The target is a bacterial DNA-binding protein of the MmcQ/YjbR family, or possibly one domain of it. The site lay where a helix runs alongside several strands, forming a largely hydrophobic surface with polar groups at its edges.

Target sequence: HPFGEGWDVYRVKDKVFCLLSHPETNPQRVPMVIVKALPEEGARLRERYAEITPGYHMNKVHWNSIVSGPGITPELLKDLITDSYLAV

Starting minibinder, 73 residues: MSSIEEALLEAFAKASSSTNFFELAQFIAKFWIIVEEFEEPSGSGDEEEEEELREEFLELMEKFLEAAEKESQ

Here is the predicted structure of the unmutated complex.
């Protein structure tokens, strides 16, 4: 089950805004951070960053997966998670 | 914004350049959960619950300050 073992799920107001997928639970075998974004913004992020792909086990229009890589700065990661929190 | 939230944001800025990817994501997500619970308008007026949230903030702050100091070395 995607929200059982191997997942960290973060909610506010009973709505998920961030998920962490541990390496054993995804096909890339790397930690993934999964966040919500507006469809247009999510598409731009995926075009700009190789590390960002459609959300693993989430609605792929509104969710993106982020893996570690040279394009993902700490500031960008903070901004993406913060924006997801603000959207719920 | 409370002075605690300001201090936490400052610690985050220091730590963001040195913390590994997964730990940083965990901190950011937990930070917002704590802020939401602490500032919830319909939340608790319970002083014990508020103190527990403050202690959780301080613990997270300590972790990020430690990460920031490792970066500077």
């Amino acid at each position: 089950h995607p929200f059982g073992e191997g997942w960290d799920v973060y909610r506010v107001k009973d709505k998920v805004f961030c998920l962490l997928s541990h390496p054993e639970t995804n096909p890339q075998r790397v930690p993934m951070v999964i966040v919500k974004a507006l469809p247009e913004e999510g598409a731009r992020l995926r075009e700009r960053y190789a590390e960002i792909t459609p959300g693993y086990h989430m609605n792929k229009v509104h969710w993106n997966s982020i893996v570690s890589g040279p394009g993902i700065t700490p500031e960008l990661l903070k901004d993406l998670i913060t924006d997801s929190y603000l959207a719920v | 914004m409370s002075s605690i939230e300001e201090a936490l944001l400052e610690a985050f800025a220091k730590a963001s350049s040195s913390t590994n990817f997964f730990e940083l994501a965990q901190f950011i997500a937990k930070f917002w959960i704590i802020v939401e619970e602490f500032e919830e308008p319909s939340g608790s007026g319970d002083e014990e619950e508020e103190e527990e949230l403050r202690e959780e903030f301080l613990e997270l702050m300590e972790k990020f300050l430690e990460a920031a100091e490792k970066e500077s070395q």

All the structures and binding effects here came from computer prediction, and none was measured at the bench. A script chose the substitutions, applying each set to the best design so far, called the parent. Substituted positions always belong to the binder, whose second helix made most of the starting contacts.

## Design 1

The first substitution was I to V at position 28, in the second helix, where isoleucine rested on target L77, K78 and I81. The design was predicted to bind about as well as the parent, which was kept. Valine lost L77 but held the other two, suggesting that the extra carbon mattered little.

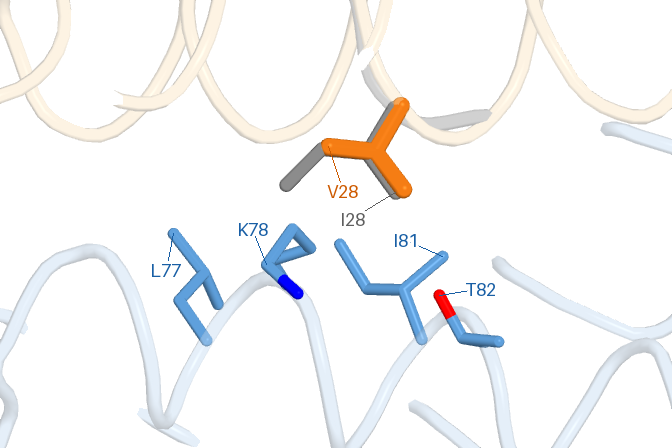
I to V at position 28 near target L77, K78 and I81, with the old side chain gray, the new one orange and target residues blue. Only one of the repeated predictions is pictured each time, with dashes for its possible hydrogen bonds; the text counts only contacts that most of the models share.

## Design 2

This design combined F to V at position 21, F to I at 22 and I to W at 33. F21 had contacted target V33, I66, V67, S68 and L77; F22 lay on L20, H22 and P31, and I33 on Y10 and F17. It was predicted to bind worse and was dropped. No reliable pose emerged. Removing two rings may have left gaps, or tryptophan may have crowded the strands.

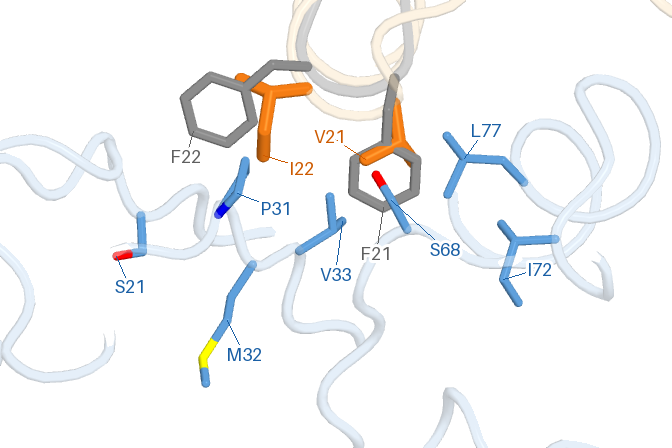
F to V at 21 and F to I at 22, near target P31, V33, S68 and L77.

## Design 3

Next came F to W at position 22, L to I at 24 and I to T at 28. F22 had touched target L20, H22 and P31, while L24 and I28 covered P74, L77, K78 and I81 between them. Predicted binding was about the same, so the parent stayed. The pose shifted: W22 added target S21, I24 added K78 and T28 lost L77. Binder E40 gained a salt bridge to target K13, while binder Q26 lost its hydrogen bond to D8. Gains and losses may have cancelled.

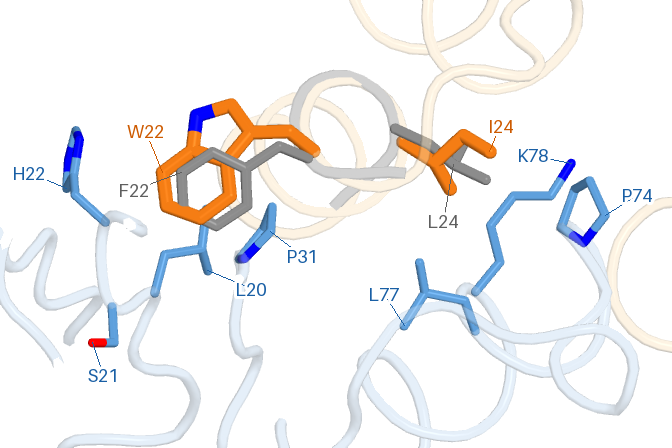
F to W at 22 and L to I at 24, near target L20, H22, P74 and L77.

## Design 4

P to A at position 41 changed a residue late in the second helix that had no steady target contact. The design was predicted to bind better and became the parent. Alanine made no steady contact either, and the interface lost more than it gained, including binder Q26's hydrogen bond to target D8. Since proline disrupts helical hydrogen bonding, a steadier helix is a plausible explanation.

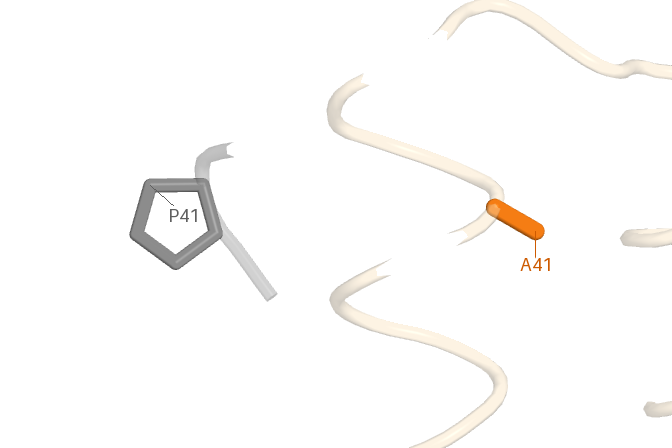
P to A at 41, with the old binder laid onto the new pose and no target residue close enough to draw.

## Design 5

Here the substitutions were Q to Y at position 26, I to F at 33 and E to V at 36. Q26 had touched target L20, I33 lay on Y10 and F17, and E36 contacted V12 and hydrogen-bonded to Y85. Much worse predicted binding ruled this one out. The model could not place it confidently. The added rings may have been too bulky, and valine cannot make glutamate's hydrogen bond.

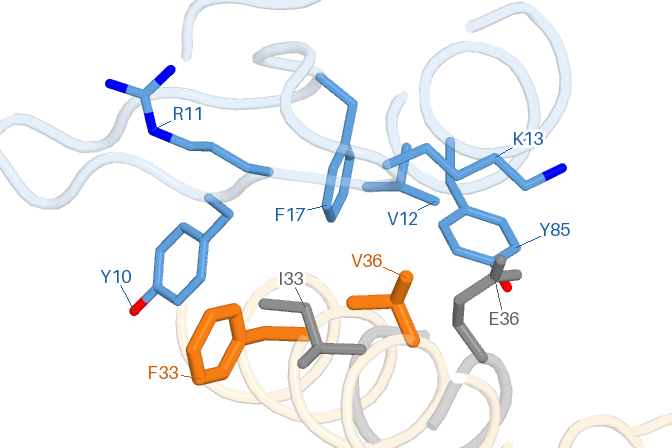
E to V at 36 and I to F at 33, near target Y10, V12, F17 and Y85.

## Design 6

L to I at position 24 was now tried alone, where leucine met target P74 and L77. This design was predicted to bind better and was carried forward. Isoleucine kept both partners, while binder F21, F22 and W32 picked up target I72, P31 and F17, respectively. Its different branching perhaps let the whole helix settle more closely.

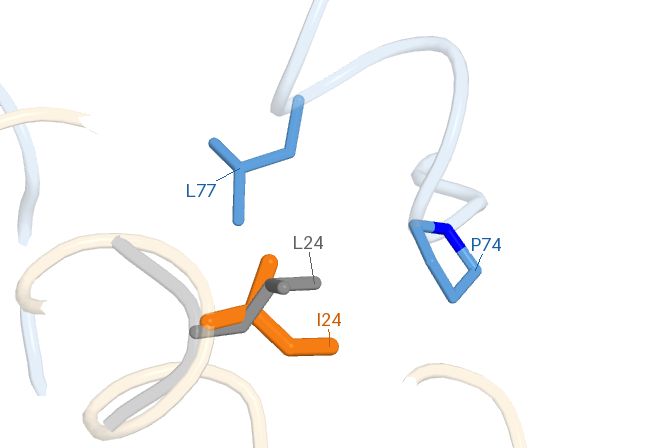
L to I at 24, beside target P74 and L77.

## Design 7

This set was S to I at position 16, A to Y at 29 and V to I at 35. S16, in a loop, had touched target P74, A29 sat against Y10 and C18, and V35 grazed Y85. The design was predicted to bind far worse and was discarded. Its placement was uncertain. Tyrosine is the likeliest culprit, since a spot where alanine already reaches the strands probably has no room for a ring.

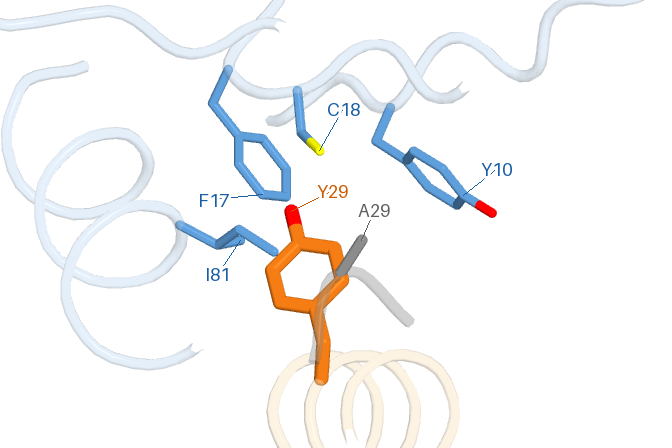
A to Y at 29 near target Y10, F17 and C18, with the variant laid onto the parent's pose.

## Design 8

F to Q at position 12 replaced a ring in the first helix that lay on target P74 and K78. Binding was predicted to be worse, and the parent remained. Glutamine reached only P74. A polar amide probably suited this spot, beside a proline ring and lysine's carbon chain, less well than a hydrophobic group.

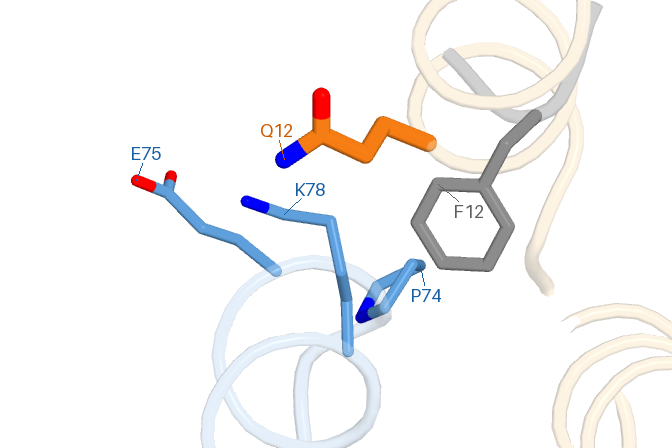
F to Q at 12 near target P74, E75 and K78, with the old binder laid onto the new pose.

## Design 9

F to L at position 12 came with S to I at 16 and I to V at 28. F12 had touched target P74 and K78, S16 touched P74, and I28 touched K78 and I81. The prediction was essentially unchanged, and so was the parent. V28 kept its partners, but neither L12 nor I16 made steady contact. Lost contacts alone therefore seem not to explain design 8, where polarity may have mattered more.

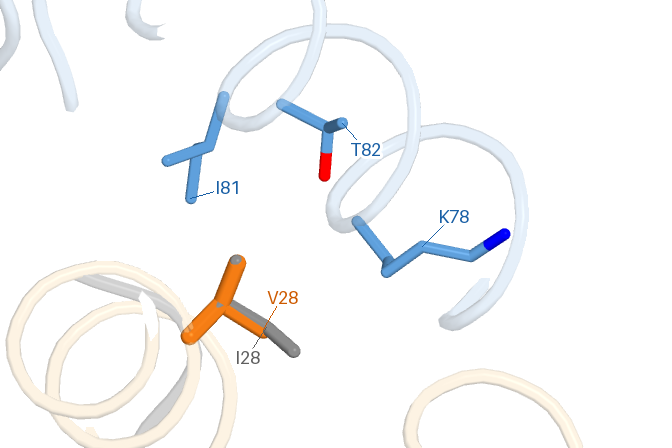
I to V at 28, beside target K78, I81 and T82.

## Design 10

The substitutions were I to Y at position 24, A to Y at 25 and A to I at 29. I24 had faced target P74 and L77, A25 faced L20, and A29 faced Y10 and C18. The design was predicted to bind much worse and was set aside. No dependable complex was found. Three larger side chains on the contact face probably held the helix off the target.

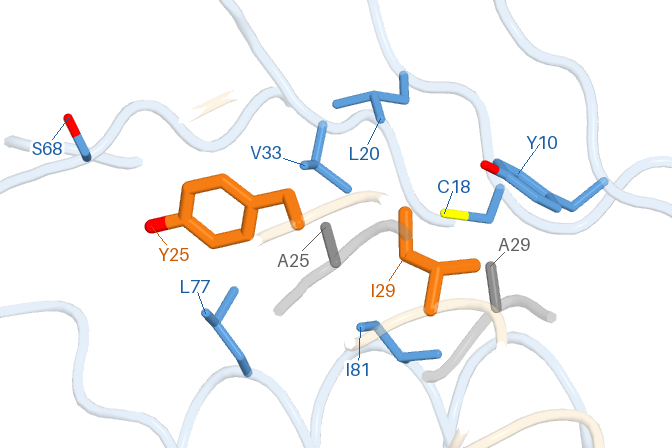
A to I at 29 and A to Y at 25, near target Y10, C18, L20 and V33.

## Design 11

I to V at position 28 was repeated alone on the current parent, where isoleucine touched target K78 and I81. It was predicted to bind about equally well and was not adopted. Valine held both contacts, although binder F22 and W32 slipped off target P31 and F17. Either branched hydrophobic residue seemed adequate.

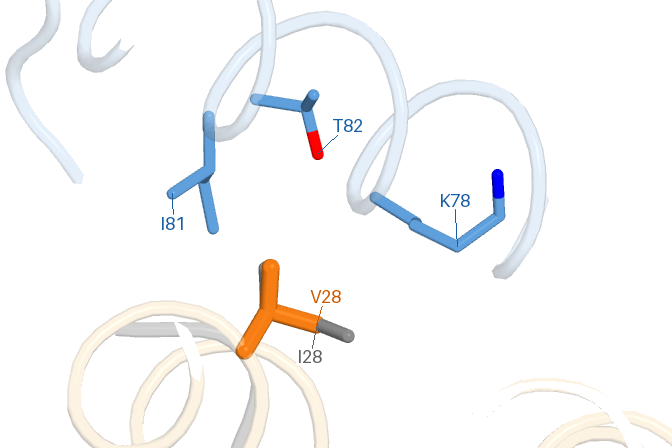
I to V at 28, near target K78, I81 and T82.

## Design 12

This design carried A to R at position 25, W to M at 32 and E to R at 39. A25 had touched target L20, W32 lay on F17, T82 and Y85 with a hydrogen bond to T82, and E39 brushed Y85. Predicted binding was far worse, so the parent stood. The pose was unresolved. R25 would push a long, charged side chain among hydrophobic residues, and methionine would give up the hydrogen bond.

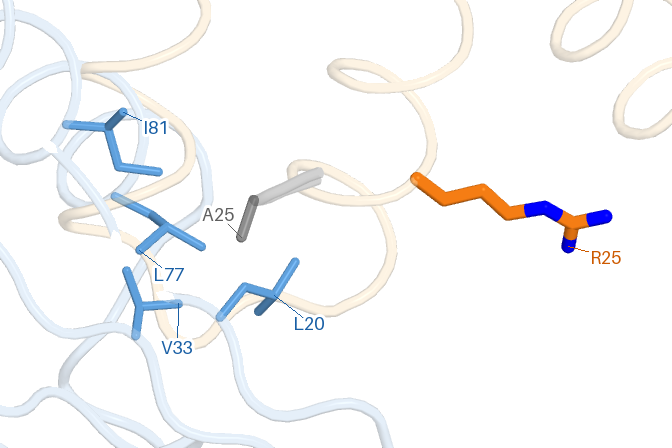
A to R at 25 near target L20, V33, L77 and I81, with the variant laid onto the parent's pose.

## Design 13

S to W at position 16 was paired with I to W at 24 and A to F at 25. S16 and I24 had shared target P74, I24 also reached L77, and A25 met L20. This combination was predicted to bind much worse and was not kept. Without a trustworthy pose, crowding by the three rings is only an inference.

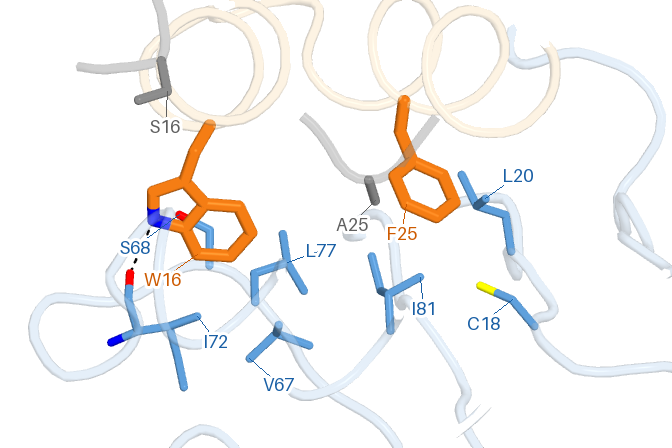
A to F at 25 and S to W at 16, near target L20, I72, L77 and I81.

## Design 14

Next were F to Y at position 22, W to H at 32 and E to A at 36. F22 had lain on target L20, H22, P23 and P31. W32 touched F17 and Y85 and hydrogen-bonded to T82, while E36 touched V12 and hydrogen-bonded to Y85. The design was predicted to bind better and took over as parent.

Y22 kept the ring's contacts and added a hydrogen bond to target D8. H32 lost F17 but preserved the T82 bond, while A36 only skimmed Y85. The tyrosine hydroxyl may have helped, though no substitution was isolated. Evidently the glutamate's bond to Y85 was dispensable here.

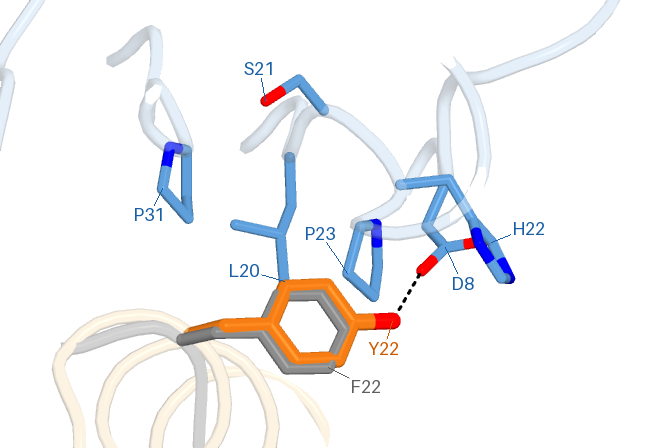
F to Y at 22, near target D8, L20, H22 and P31.

## Design 15

S to K at position 42 altered the end of the second helix, where serine had no steady target contact. The design was predicted to bind far worse and was dropped. Lysine also stayed clear of the target, and binder I28 lost L77. The contacts do not explain so large a drop.

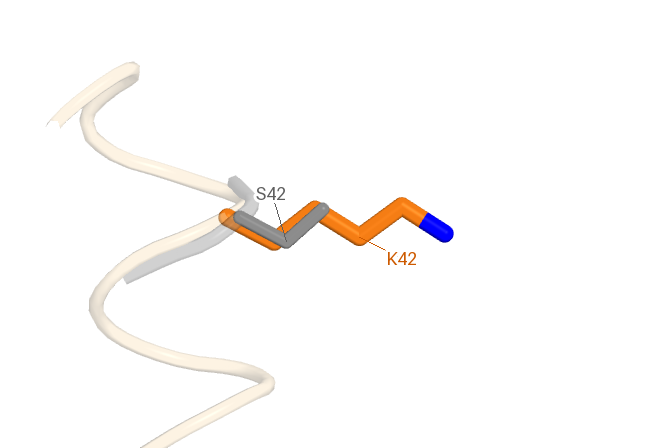
S to K at 42, with no target residue close enough to draw.

## Design 16

This one combined A to T at position 25, A to E at 29 and H to K at 32. A25 had touched target L20, A29 touched Y10 and F17, and H32 met Y85 and hydrogen-bonded to T82. With much worse predicted binding, it went no further. The model gave no convincing arrangement. Burying glutamate against aromatic rings was probably costly, and the other polar replacements may have contributed.

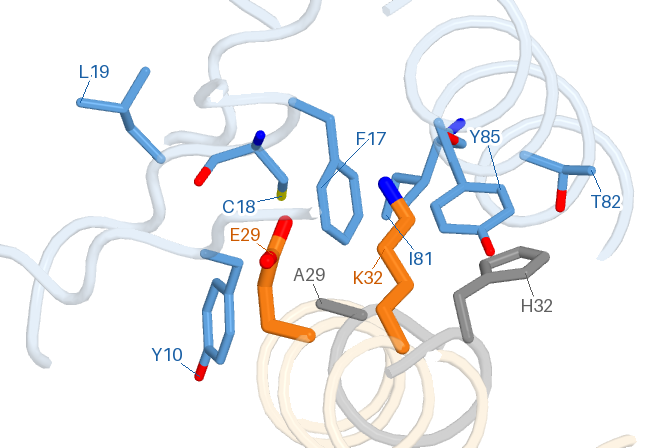
H to K at 32 and A to E at 29 near target Y10, F17, T82 and Y85, with the variant laid onto the parent's pose.

## Design 17

The substitutions were F to I at position 12, Q to E at 26 and I to Q at 33. F12 had contacted target P74 and K78, Q26 contacted L20, and I33 contacted Y10 and F17. The design was predicted to bind far worse, leaving the parent in place. I12 kept its partners, but E26 sat near the like-charged target D8. Q33 lost F17, though it hydrogen-bonded to the backbone of R11. Repulsion and poorer hydrophobic cover likely outweighed that bond.

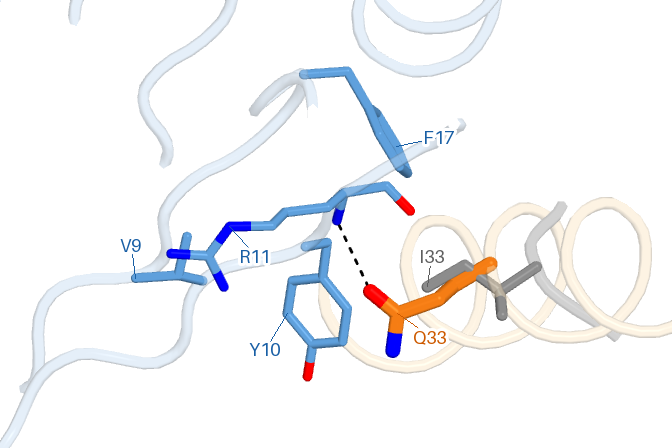
I to Q at 33, near target Y10, R11 and F17.

## Design 18

L to F at position 8 came with A to V at 25 and Q to K at 26. L8, in the first helix, had no steady target contact, while A25 and Q26 both touched target L20. Binding was predicted to be better, making this the new parent. F8 reached target K78, V25 contacted L20, V33, L77 and I81, and K26 only grazed Y10 and L20. Valine plausibly filled a hollow too small for a ring, though the gain belongs to all three substitutions together.

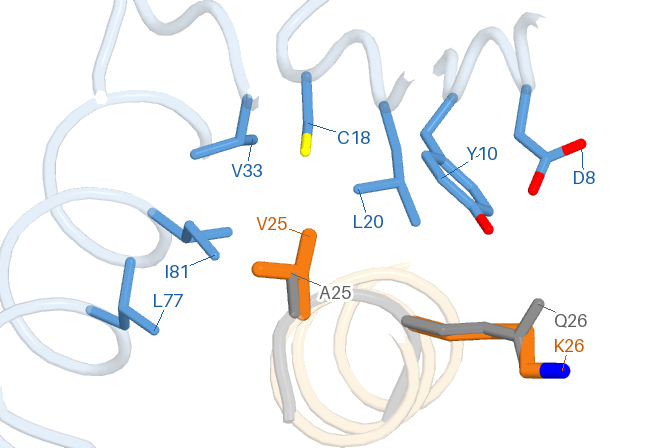
A to V at 25 and Q to K at 26, near target D8, L20, V33, L77 and I81.

## Design 19

K to M at position 26 replaced a lysine that lightly touched target Y10 and L20. The design was predicted to bind about the same, and the parent was retained. Methionine made the same glancing contacts, suggesting that a positive charge was unnecessary there.

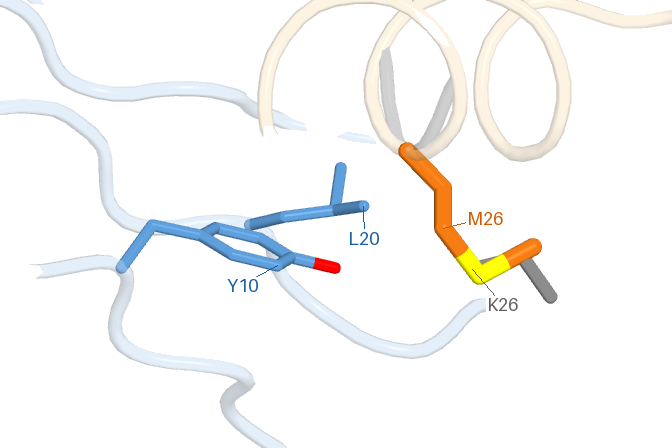
K to M at 26, beside target Y10 and L20.

## What the predictions favor

Design 18 was the best overall, predicted to bind far better than the start, with a confidently modelled interface. It carried F8, Y22, I24, V25, K26, H32, A36 and A41.

Final sequence: MSSIEEAFLEAFAKASSSTNFYEIVKFIAKFHIIVAEFEEASGSGDEEEEEELREEFLELMEKFLEAAEKESQ

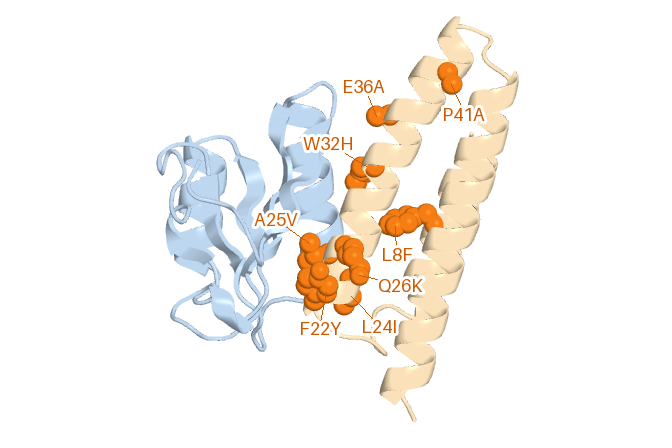
The final complex, with the target pale blue, the binder pale orange and side chains that differ from the start as orange spheres.

The predictions favor a helix with a closely fitted hydrophobic face. Binder F21 made the broadest contacts, including target V33, I66, V67 and L77. Compact branched residues suited position 24 against P74 and L77, position 25 between L20 and I81, and position 28 against K78 and I81. Alanine at 29 and isoleucine at 33 covered target Y10 and F17, while hydrophobic residues at 8, 9 and 12 lay along K78.

At the edges, the predictions favor rings that can also hydrogen-bond: tyrosine at 22 for target D8 and H22, and histidine or tryptophan at 32 for T82. Away from the target, they favor alanine over proline at 41.

They argue against glutamine at 12 and, for unclear reasons, lysine at 42. More tentatively, since these came only in combinations, they argue against rings at 24 or 25, arginine at 25, larger residues at 29, bulky or polar replacements at 33, and a negative charge at 26 beside target D8.